The binder covers a surface of bacterial 6-carboxy-5,6,7,8-tetrahydropterin synthase made up of loops, short stretches of strand and a little helix. Hydrophobic side chains lie there among histidines, acidic groups and backbone atoms available for hydrogen bonding, and the 93-residue minibinder meets them mainly with its second and third helices.

Target sequence: MPIVKLNCIVTFAASHFLTKYKGKCENLHGHNYKLVITIEDTVKENGMAIDFKDIKQIAEDKVLKIVDHRHLNDIIDNPSAENLAVWVWDKLKNDLPLIKLTVFETEDYYCEYEGK

Starting binder sequence: GLEKLLKFLEELVEEYKKYSEEVAEHLNNYIKFLVNAGFEDKDEKFLESFKSFVKYFLKIEDFKEFEKEHKEEAKKLKKKLEKFIEELEKEFQ

Computed backbone of the complex, before any changes:
């Protein structure tokens, strides 16, 4: 049976303070994040892998319900794109056959995490 | 609601930038977030976001430096933020 990669894109808005460099600067940032959830699954005998609607619903229930329109420091210690990606991985790993998460803070840059 | 919060924050930016450019910049950046995030006016999510922002804003190094240099003005700002949160909470009860 074929193996396919499925990508589901969700967005949310959130703000955070980061302590990045030598404890020196604590910047307030707000982003419209884009989260690309990449899973790997087999095409079953009925001709379907996991349904996109199920991927999206799990992401909404396990991630967006918690972070959307929130100030991330309440949820994640030092909520960089990197730490957010790791946090999202931990929220989804038991519900989806994840192979990669991609977190866009802006159109210009993003963080990829593969669970390692 | 949200319009009241935005106006309140804009006034704070103008009032406090003469004491700390950094503190005013954090407030201004939060205004930009509120404008760009697409909060619904009747949804209390902006209030919860604001409460969380204030909690951390009062703990960051820039606020602590402002407080050290301008103790009375920092005390007034803190009180204004806390009082406005209480006023917004009443609107949603």
């Amino acid at each position: 049976m074929p193996i396919v990669k499925l990508n589901c894109i969700v967005t949310f808005a959130a703000s955070h303070f980061l302590t990045k460099y030598k404890g020196k600067c604590e910047n307030l940032h707000g982003h419209n994040y884009k989260l690309v959830i990449t899973i790997e699954d087999t095409v079953k005998e009925n001709g379907m892998a996991i349904d996109f609607k199920d991927i999206k619903q799990i992401a909404e229930d396990k991630v967006l319900k918690i972070v959307d329109h929130r100030h991330l420091n309440d949820i994640i210690d030092n909520p960089s794109a990197e730490n957010l990606a790791v946090w999202v991985w931990d929220k989804l790993k038991n519900d989806l056959p994840l192979i990669k998460l991609t977190v866009f803070e802006t159109e210009d840059y993003y963080c990829e995490y593969e669970g390692k | 609601g949200l319009e009241k919060l935005l106006k309140f924050l804009e006034e704070l930016v103008e009032e406090y930038k003469k004491y700390s450019e950094e503190v005013a910049e954090h407030l201004n950046n939060y205004i930009k977030f509120l404008v760009n995030a697409g909060f619904e006016d009747k949804d209390e999510k902006f209030l919860e976001s604001f409460k969380s922002f204030v909690k951390y804003f009062l703990k960051i190094e820039d606020f602590k430096e402002f407080e050290k240099e301008h103790k009375e003005e920092a005390k007034k700002l803190k009180k204004k933020l806390e009082k406005f949160i209480e006023e917004l909470e009443k609107e949603f009860q």

All structures and binding effects here are model predictions, and experiments might show something different.

## Mutant 1: p.Asp62Gln

With p.Asp62Gln in helix 4, the binder is predicted to underperform the starting design. Asp62 grazes target Glu26, and glutamine adds only a glancing contact with Asn27. Elsewhere, binder Lys45 and Phe57 lose their packing against target His69 and Phe17, which may explain the decline.

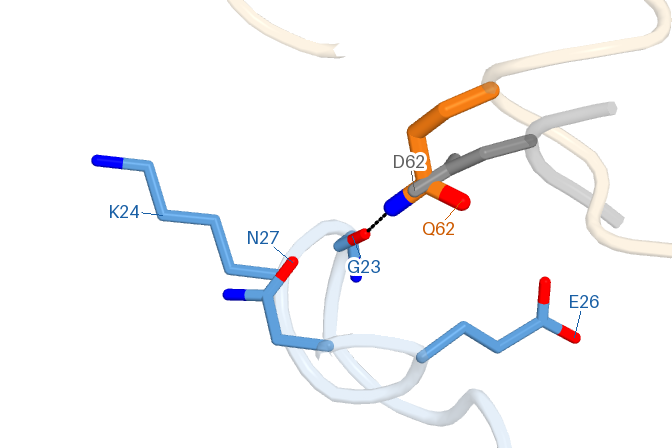
The p.Asp62Gln site by target Glu26 and Asn27, with the old side chain gray, the new one orange and target residues blue. Only one of the repeated predictions is pictured each time, with dashes for its possible hydrogen bonds; a bond that most other predictions lack is treated as absent in the text.

## Mutant 2: p.His26Asn

In the model, p.His26Asn in helix 2 seems neutral for binding. Histidine rests against target Phe17 and Asn27 and hydrogen-bonds to the backbone of Glu26 and Leu28. Asparagine keeps only the Leu28 bond, suggesting that the ring is dispensable. The starting design stays.

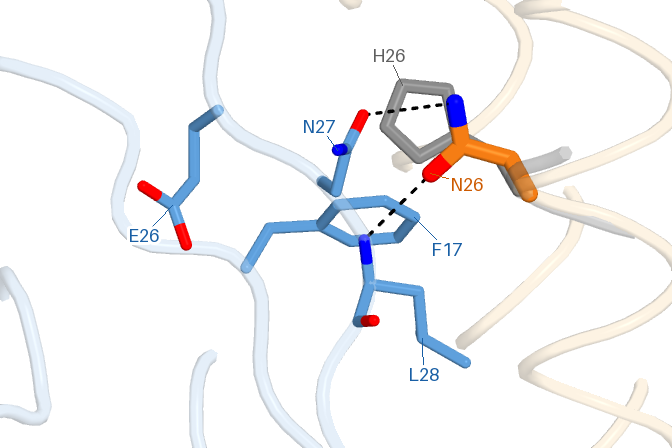
The p.His26Asn site with target Phe17, Glu26, Asn27 and Leu28.

## Mutant 3: p.Gly38Leu

Of the starting design and the p.Gly38Leu mutant, the better predicted binder is the starting design, by far. Gly38, in the loop after helix 2, only skims target His69, yet the mutant cannot be placed reliably on the target. The loop may need glycine's small size or backbone freedom.

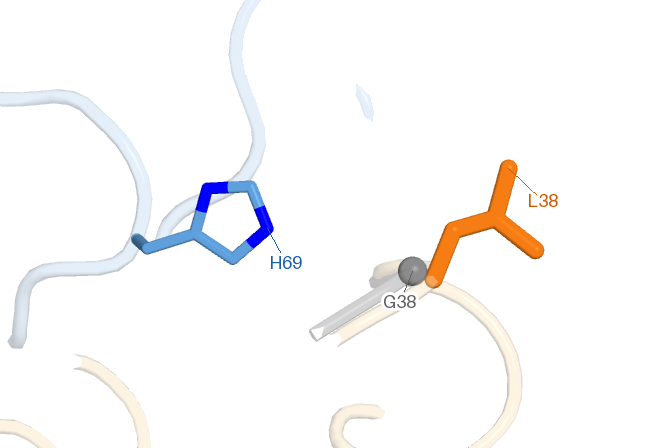
The p.Gly38Leu site beside target His69.

## Mutant 4: p.Tyr56Glu

Following p.Tyr56Glu in helix 3, the target is expected to be bound far less well than by the starting design. Tyrosine lies against target Phe17, His71, Asn73 and Asp74, hydrogen-bonding to Asp74 and the Asn73 backbone. No dependable binding geometry emerges with glutamate, which plausibly sacrifices the aromatic packing while bringing negative charge toward Asp74.

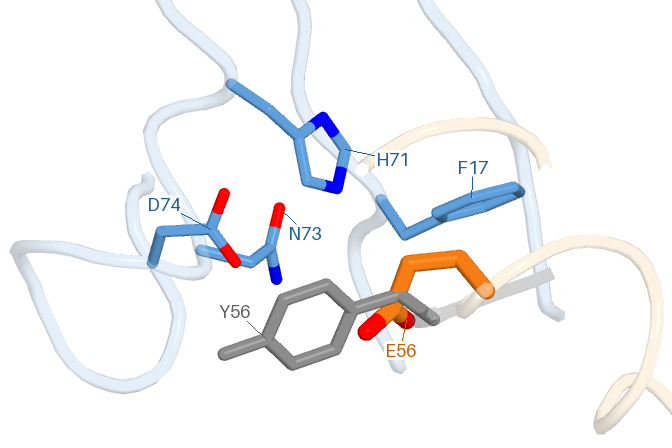
The p.Tyr56Glu site among target Phe17, His71, Asn73 and Asp74.

## Mutant 5: p.Ser52Asn and p.Asp62Asn

With p.Ser52Asn and p.Asp62Asn in place, predicted binding falls far below that of the starting design. Ser52, in helix 3, fits against target His71 and hydrogen-bonds to Asp74, whereas binder Asp62 is peripheral. Asparagine may crowd the serine's site, but the modelled complex is uncertain and neither mutation is isolated.

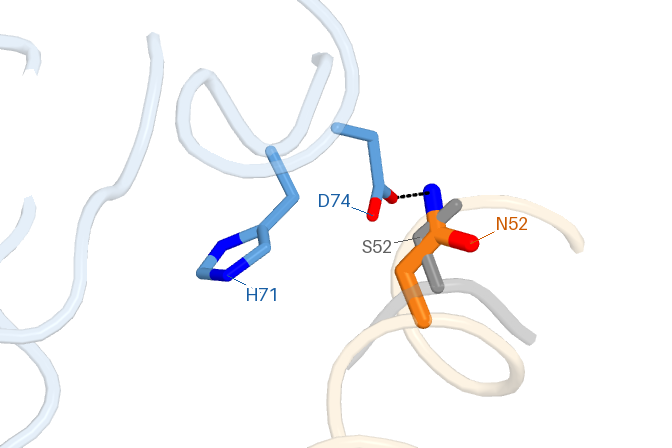
The p.Ser52Asn site with target His71 and Asp74.

## Mutant 6: p.Tyr30Trp and p.Glu61Lys

Modelled together, p.Tyr30Trp and p.Glu61Lys seem to hurt binding. In helix 2, Tyr30 leans on target Leu28, while tryptophan merely brushes Ser15. In helix 4, Lys61 preserves the glutamate's backbone hydrogen bond to target Glu26. Target Leu28 also loses binder Asn29 and gains Phe57 and Ile60, a possibly unfavorable exchange that cannot be assigned to either mutation.

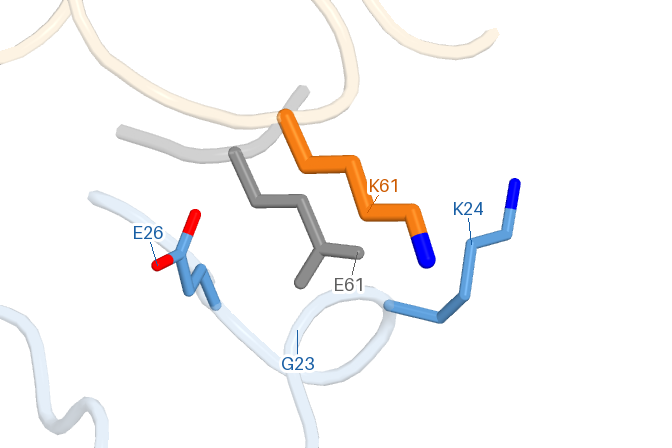
The p.Glu61Lys site near target Gly23, Lys24 and Glu26.

## Mutant 7: p.Phe33Ala and p.Glu61Ala

Between the starting design and the mutant carrying p.Phe33Ala and p.Glu61Ala, the prediction strongly favors the former. Phe33, in helix 2, covers target strand residues Ala13, Ala14, Ser15 and Gly30, and binder Glu61 bonds through its backbone. The mutant has no trustworthy placement. Loss of the ring is a plausible cause, although the two effects are not separated.

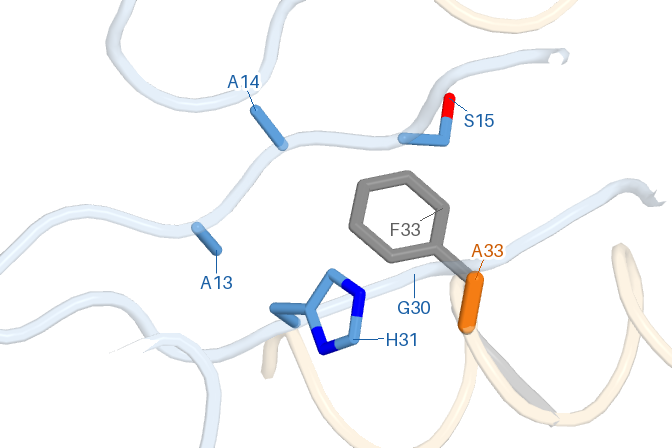
The p.Phe33Ala site, overlaid on the earlier design's pose, with target Ala13, Ala14, Ser15 and Gly30.

## Mutant 8: p.Phe39Leu

After p.Phe39Leu, computed binding is far poorer than for the starting design. Phe39 sits in a binder loop against target His69, and with leucine the binder's position becomes uncertain. Since leucine is also hydrophobic, the histidine may require a broad, flat partner.

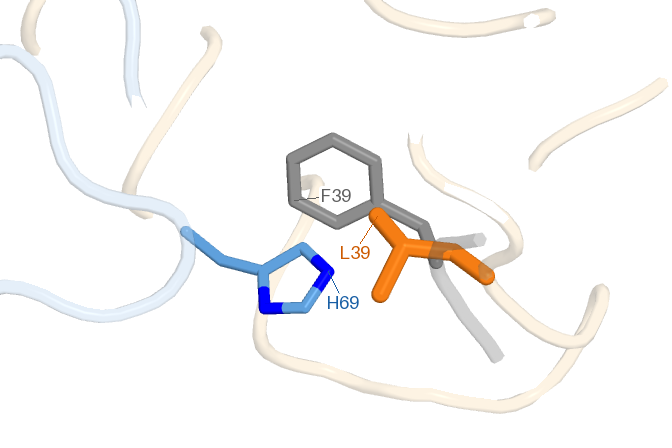
The p.Phe39Leu site next to target His69.

## Mutant 9: p.Lys45His

Carrying p.Lys45His in helix 3, the binder is predicted to trail the starting design, which remains the best design so far. Both lysine and histidine lie against target His69, so the contacts do not explain the difference.

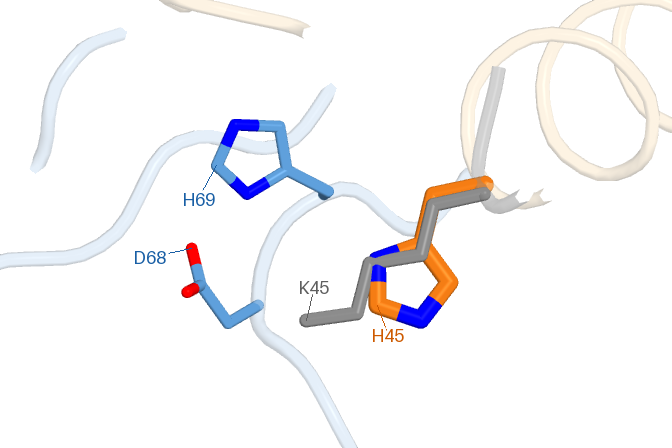
The p.Lys45His site with target Asp68 and His69.

## Mutant 10: p.Ser49Asn

The helix 3 mutation p.Ser49Asn appears to help modelled binding. Serine scarcely reaches target Ser15, His69 and His71. The longer asparagine, whose amide can both donate and accept, hydrogen-bonds to Ser15 and the backbone of His69 and Arg70. This bridge from strand to loop probably explains the gain, and the mutation is carried forward.

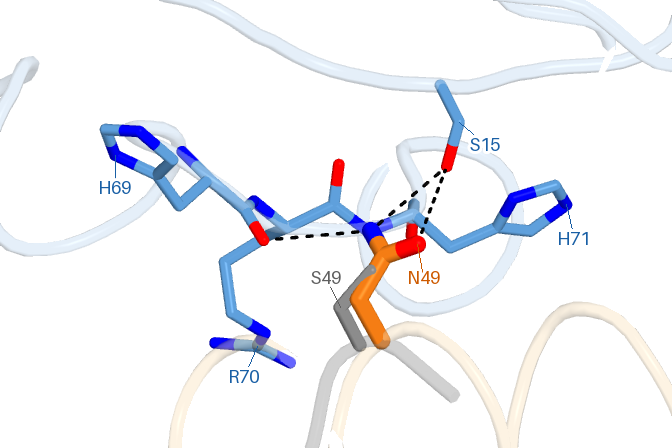
The p.Ser49Asn site among target Ser15, His69, Arg70 and His71.

## Mutant 11: p.Asp62Gln

Of the Asn49 design and its p.Asp62Gln mutant, neither is predicted to be the better binder. Aspartate here just brushes target Gly23, while glutamine meets Cys25 and hydrogen-bonds to the Glu26 backbone. The added contacts bring no evident benefit, and the mutation is left behind.

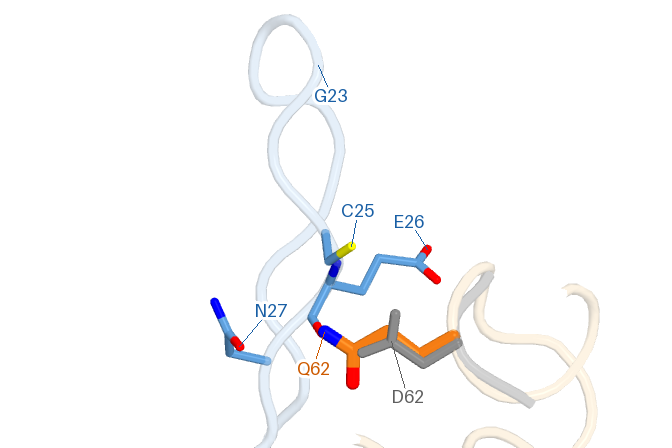
The p.Asp62Gln site near target Gly23, Cys25, Glu26 and Asn27.

## Mutant 12: p.His26Asn and p.Glu61Asp

Following p.His26Asn and p.Glu61Asp, the target is expected to be bound better than by the best design so far. Asn26 gives up histidine's packing against target Asn27 but retains the bond to the Leu28 backbone. Binder residue 61, previously grazing target Lys22, now hydrogen-bonds through its backbone to Glu26, despite the nearby like charges. The earlier neutrality of p.His26Asn points toward Asp61, but that was a different background. Both mutations are kept.

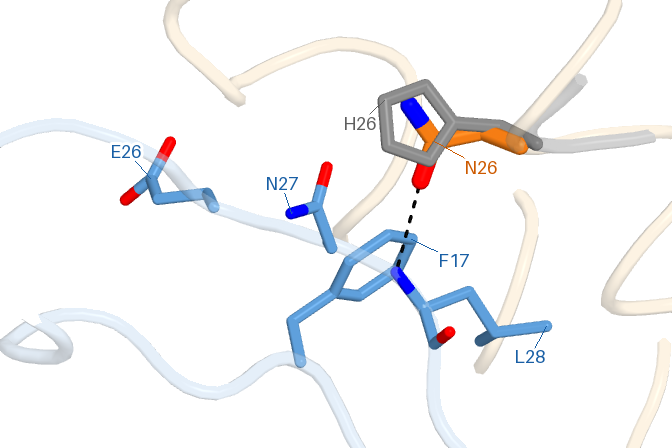
The p.His26Asn site beside target Phe17, Glu26, Asn27 and Leu28.

## Mutant 13: p.Asn49Asp and p.Asp62Asn

With p.Asn49Asp and p.Asp62Asn added, the binder is computed to underperform the best design so far. Residue 49 trades its bonds to target Ser15, His69 and Arg70 for one to the His71 backbone, while binder residue 62 gains a bond to the target's Glu26 backbone. Aspartate's lack of a side-chain donor may be responsible, though the pairing leaves this open.

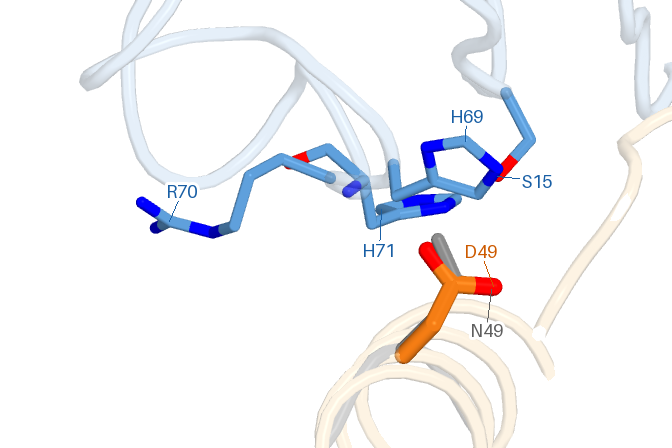
The p.Asn49Asp site with target Ser15, His69, Arg70 and His71.

## Mutant 14: p.Phe33Gln

In the prediction, p.Phe33Gln seems to hurt binding severely, leaving no reliable arrangement of the complex. Here the ring over target Ala13, Ala14, Ser15 and Gly30 is the only thing changed. These small residues probably form a shallow platform that neither polar glutamine nor short alanine covers well.

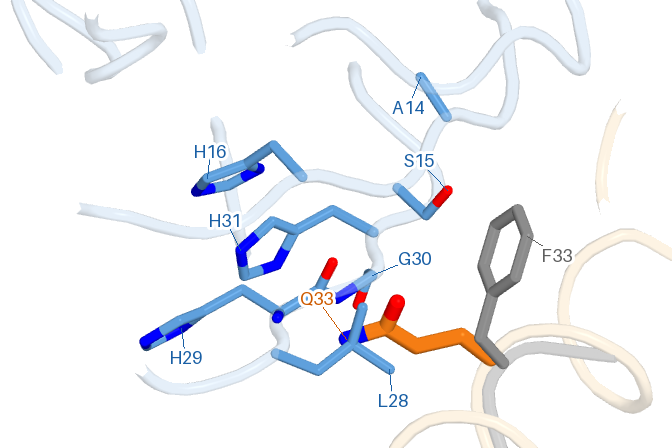
The p.Phe33Gln site, overlaid on the earlier design's pose, with target Ala14, Ser15, Leu28 and Gly30.

## Mutant 15: p.Asp62Gln

Of the best design so far and its p.Asp62Gln mutant, the better predicted binder is the mutant, which is carried forward. Where aspartate skimmed target Glu26 and Asn27, glutamine hydrogen-bonds to Asn27 and the Cys25 backbone. Binder Ile60 shifts from target Glu26 to Cys25, and binder Asp61 is no longer close to the charge of Glu26. The same mutation was earlier unfavorable and then neutral, so its value likely depends on the binder's Asn26, Asp61 or both.

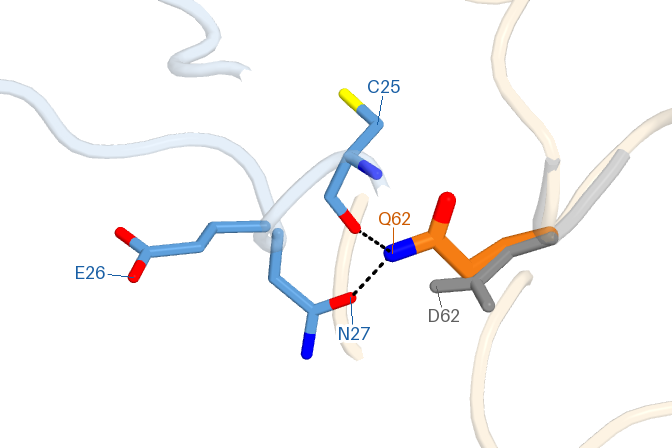
The p.Asp62Gln site with target Cys25, Glu26 and Asn27.

## Mutant 16: p.Phe39His and p.Tyr56Leu

After p.Phe39His and p.Tyr56Leu, expected binding is far worse than for the best design so far. His39 still contacts target His69. Leu56 retains packing against target Phe17, His71 and Asn73 but lacks tyrosine's hydrogen bonds, and binder Asn49 loses its bonds to target Ser15 and Arg70. These losses may outweigh a new salt bridge from binder Lys45 to target Asp68, though each mutation's share is unknown.

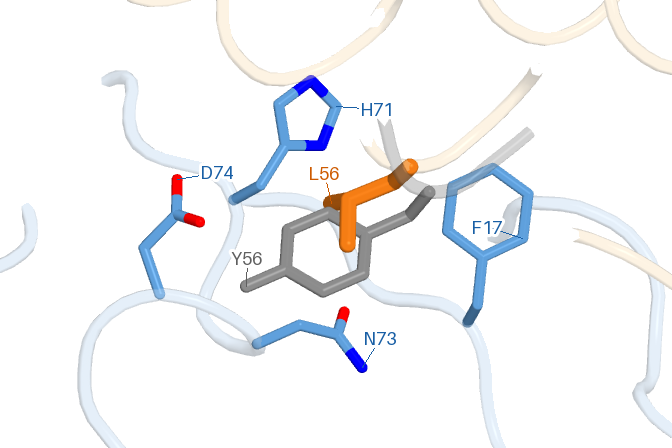
The p.Tyr56Leu site among target Phe17, His71, Asn73 and Asp74.

## The resulting design

The best design overall carries p.His26Asn, p.Ser49Asn, p.Glu61Asp and p.Asp62Gln. It is predicted to bind far better than the starting design, with a confidently modelled interface.

Final sequence: GLEKLLKFLEELVEEYKKYSEEVAENLNNYIKFLVNAGFEDKDEKFLENFKSFVKYFLKIDQFKEFEKEHKEEAKKLKKKLEKFIEELEKEFQ

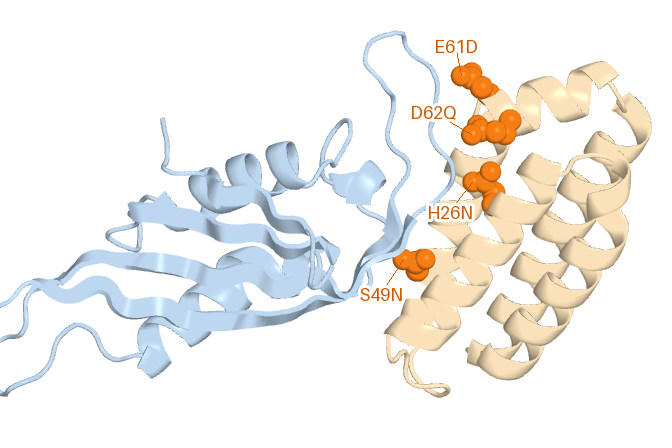
The final complex, with the target pale blue, the binder pale orange and side chains that differ from the start as orange spheres.

## What the target asks of a binder

The predictions favor aromatic anchors: binder Phe33 over the target's small strand residues, Phe39 against target His69, and Tyr56 against target Phe17 and His71, with hydrogen bonds to Asn73 and Asp74. They also favor neutral amides that reach the target's backbone, namely Asn49 and, in the company of Asn26 and Asp61, Gln62. Binder position 26 accepts either histidine or asparagine.

The models disfavor nonaromatic replacements for the anchors, leucine at binder Gly38 and histidine at Lys45. Paired mutations argue, less directly, against tryptophan at 30, aspartate at 49 and asparagine at 52. Along the target loop around Glu26, a side chain is best judged together with its neighbors, since added contacts alone do not ensure better predicted binding.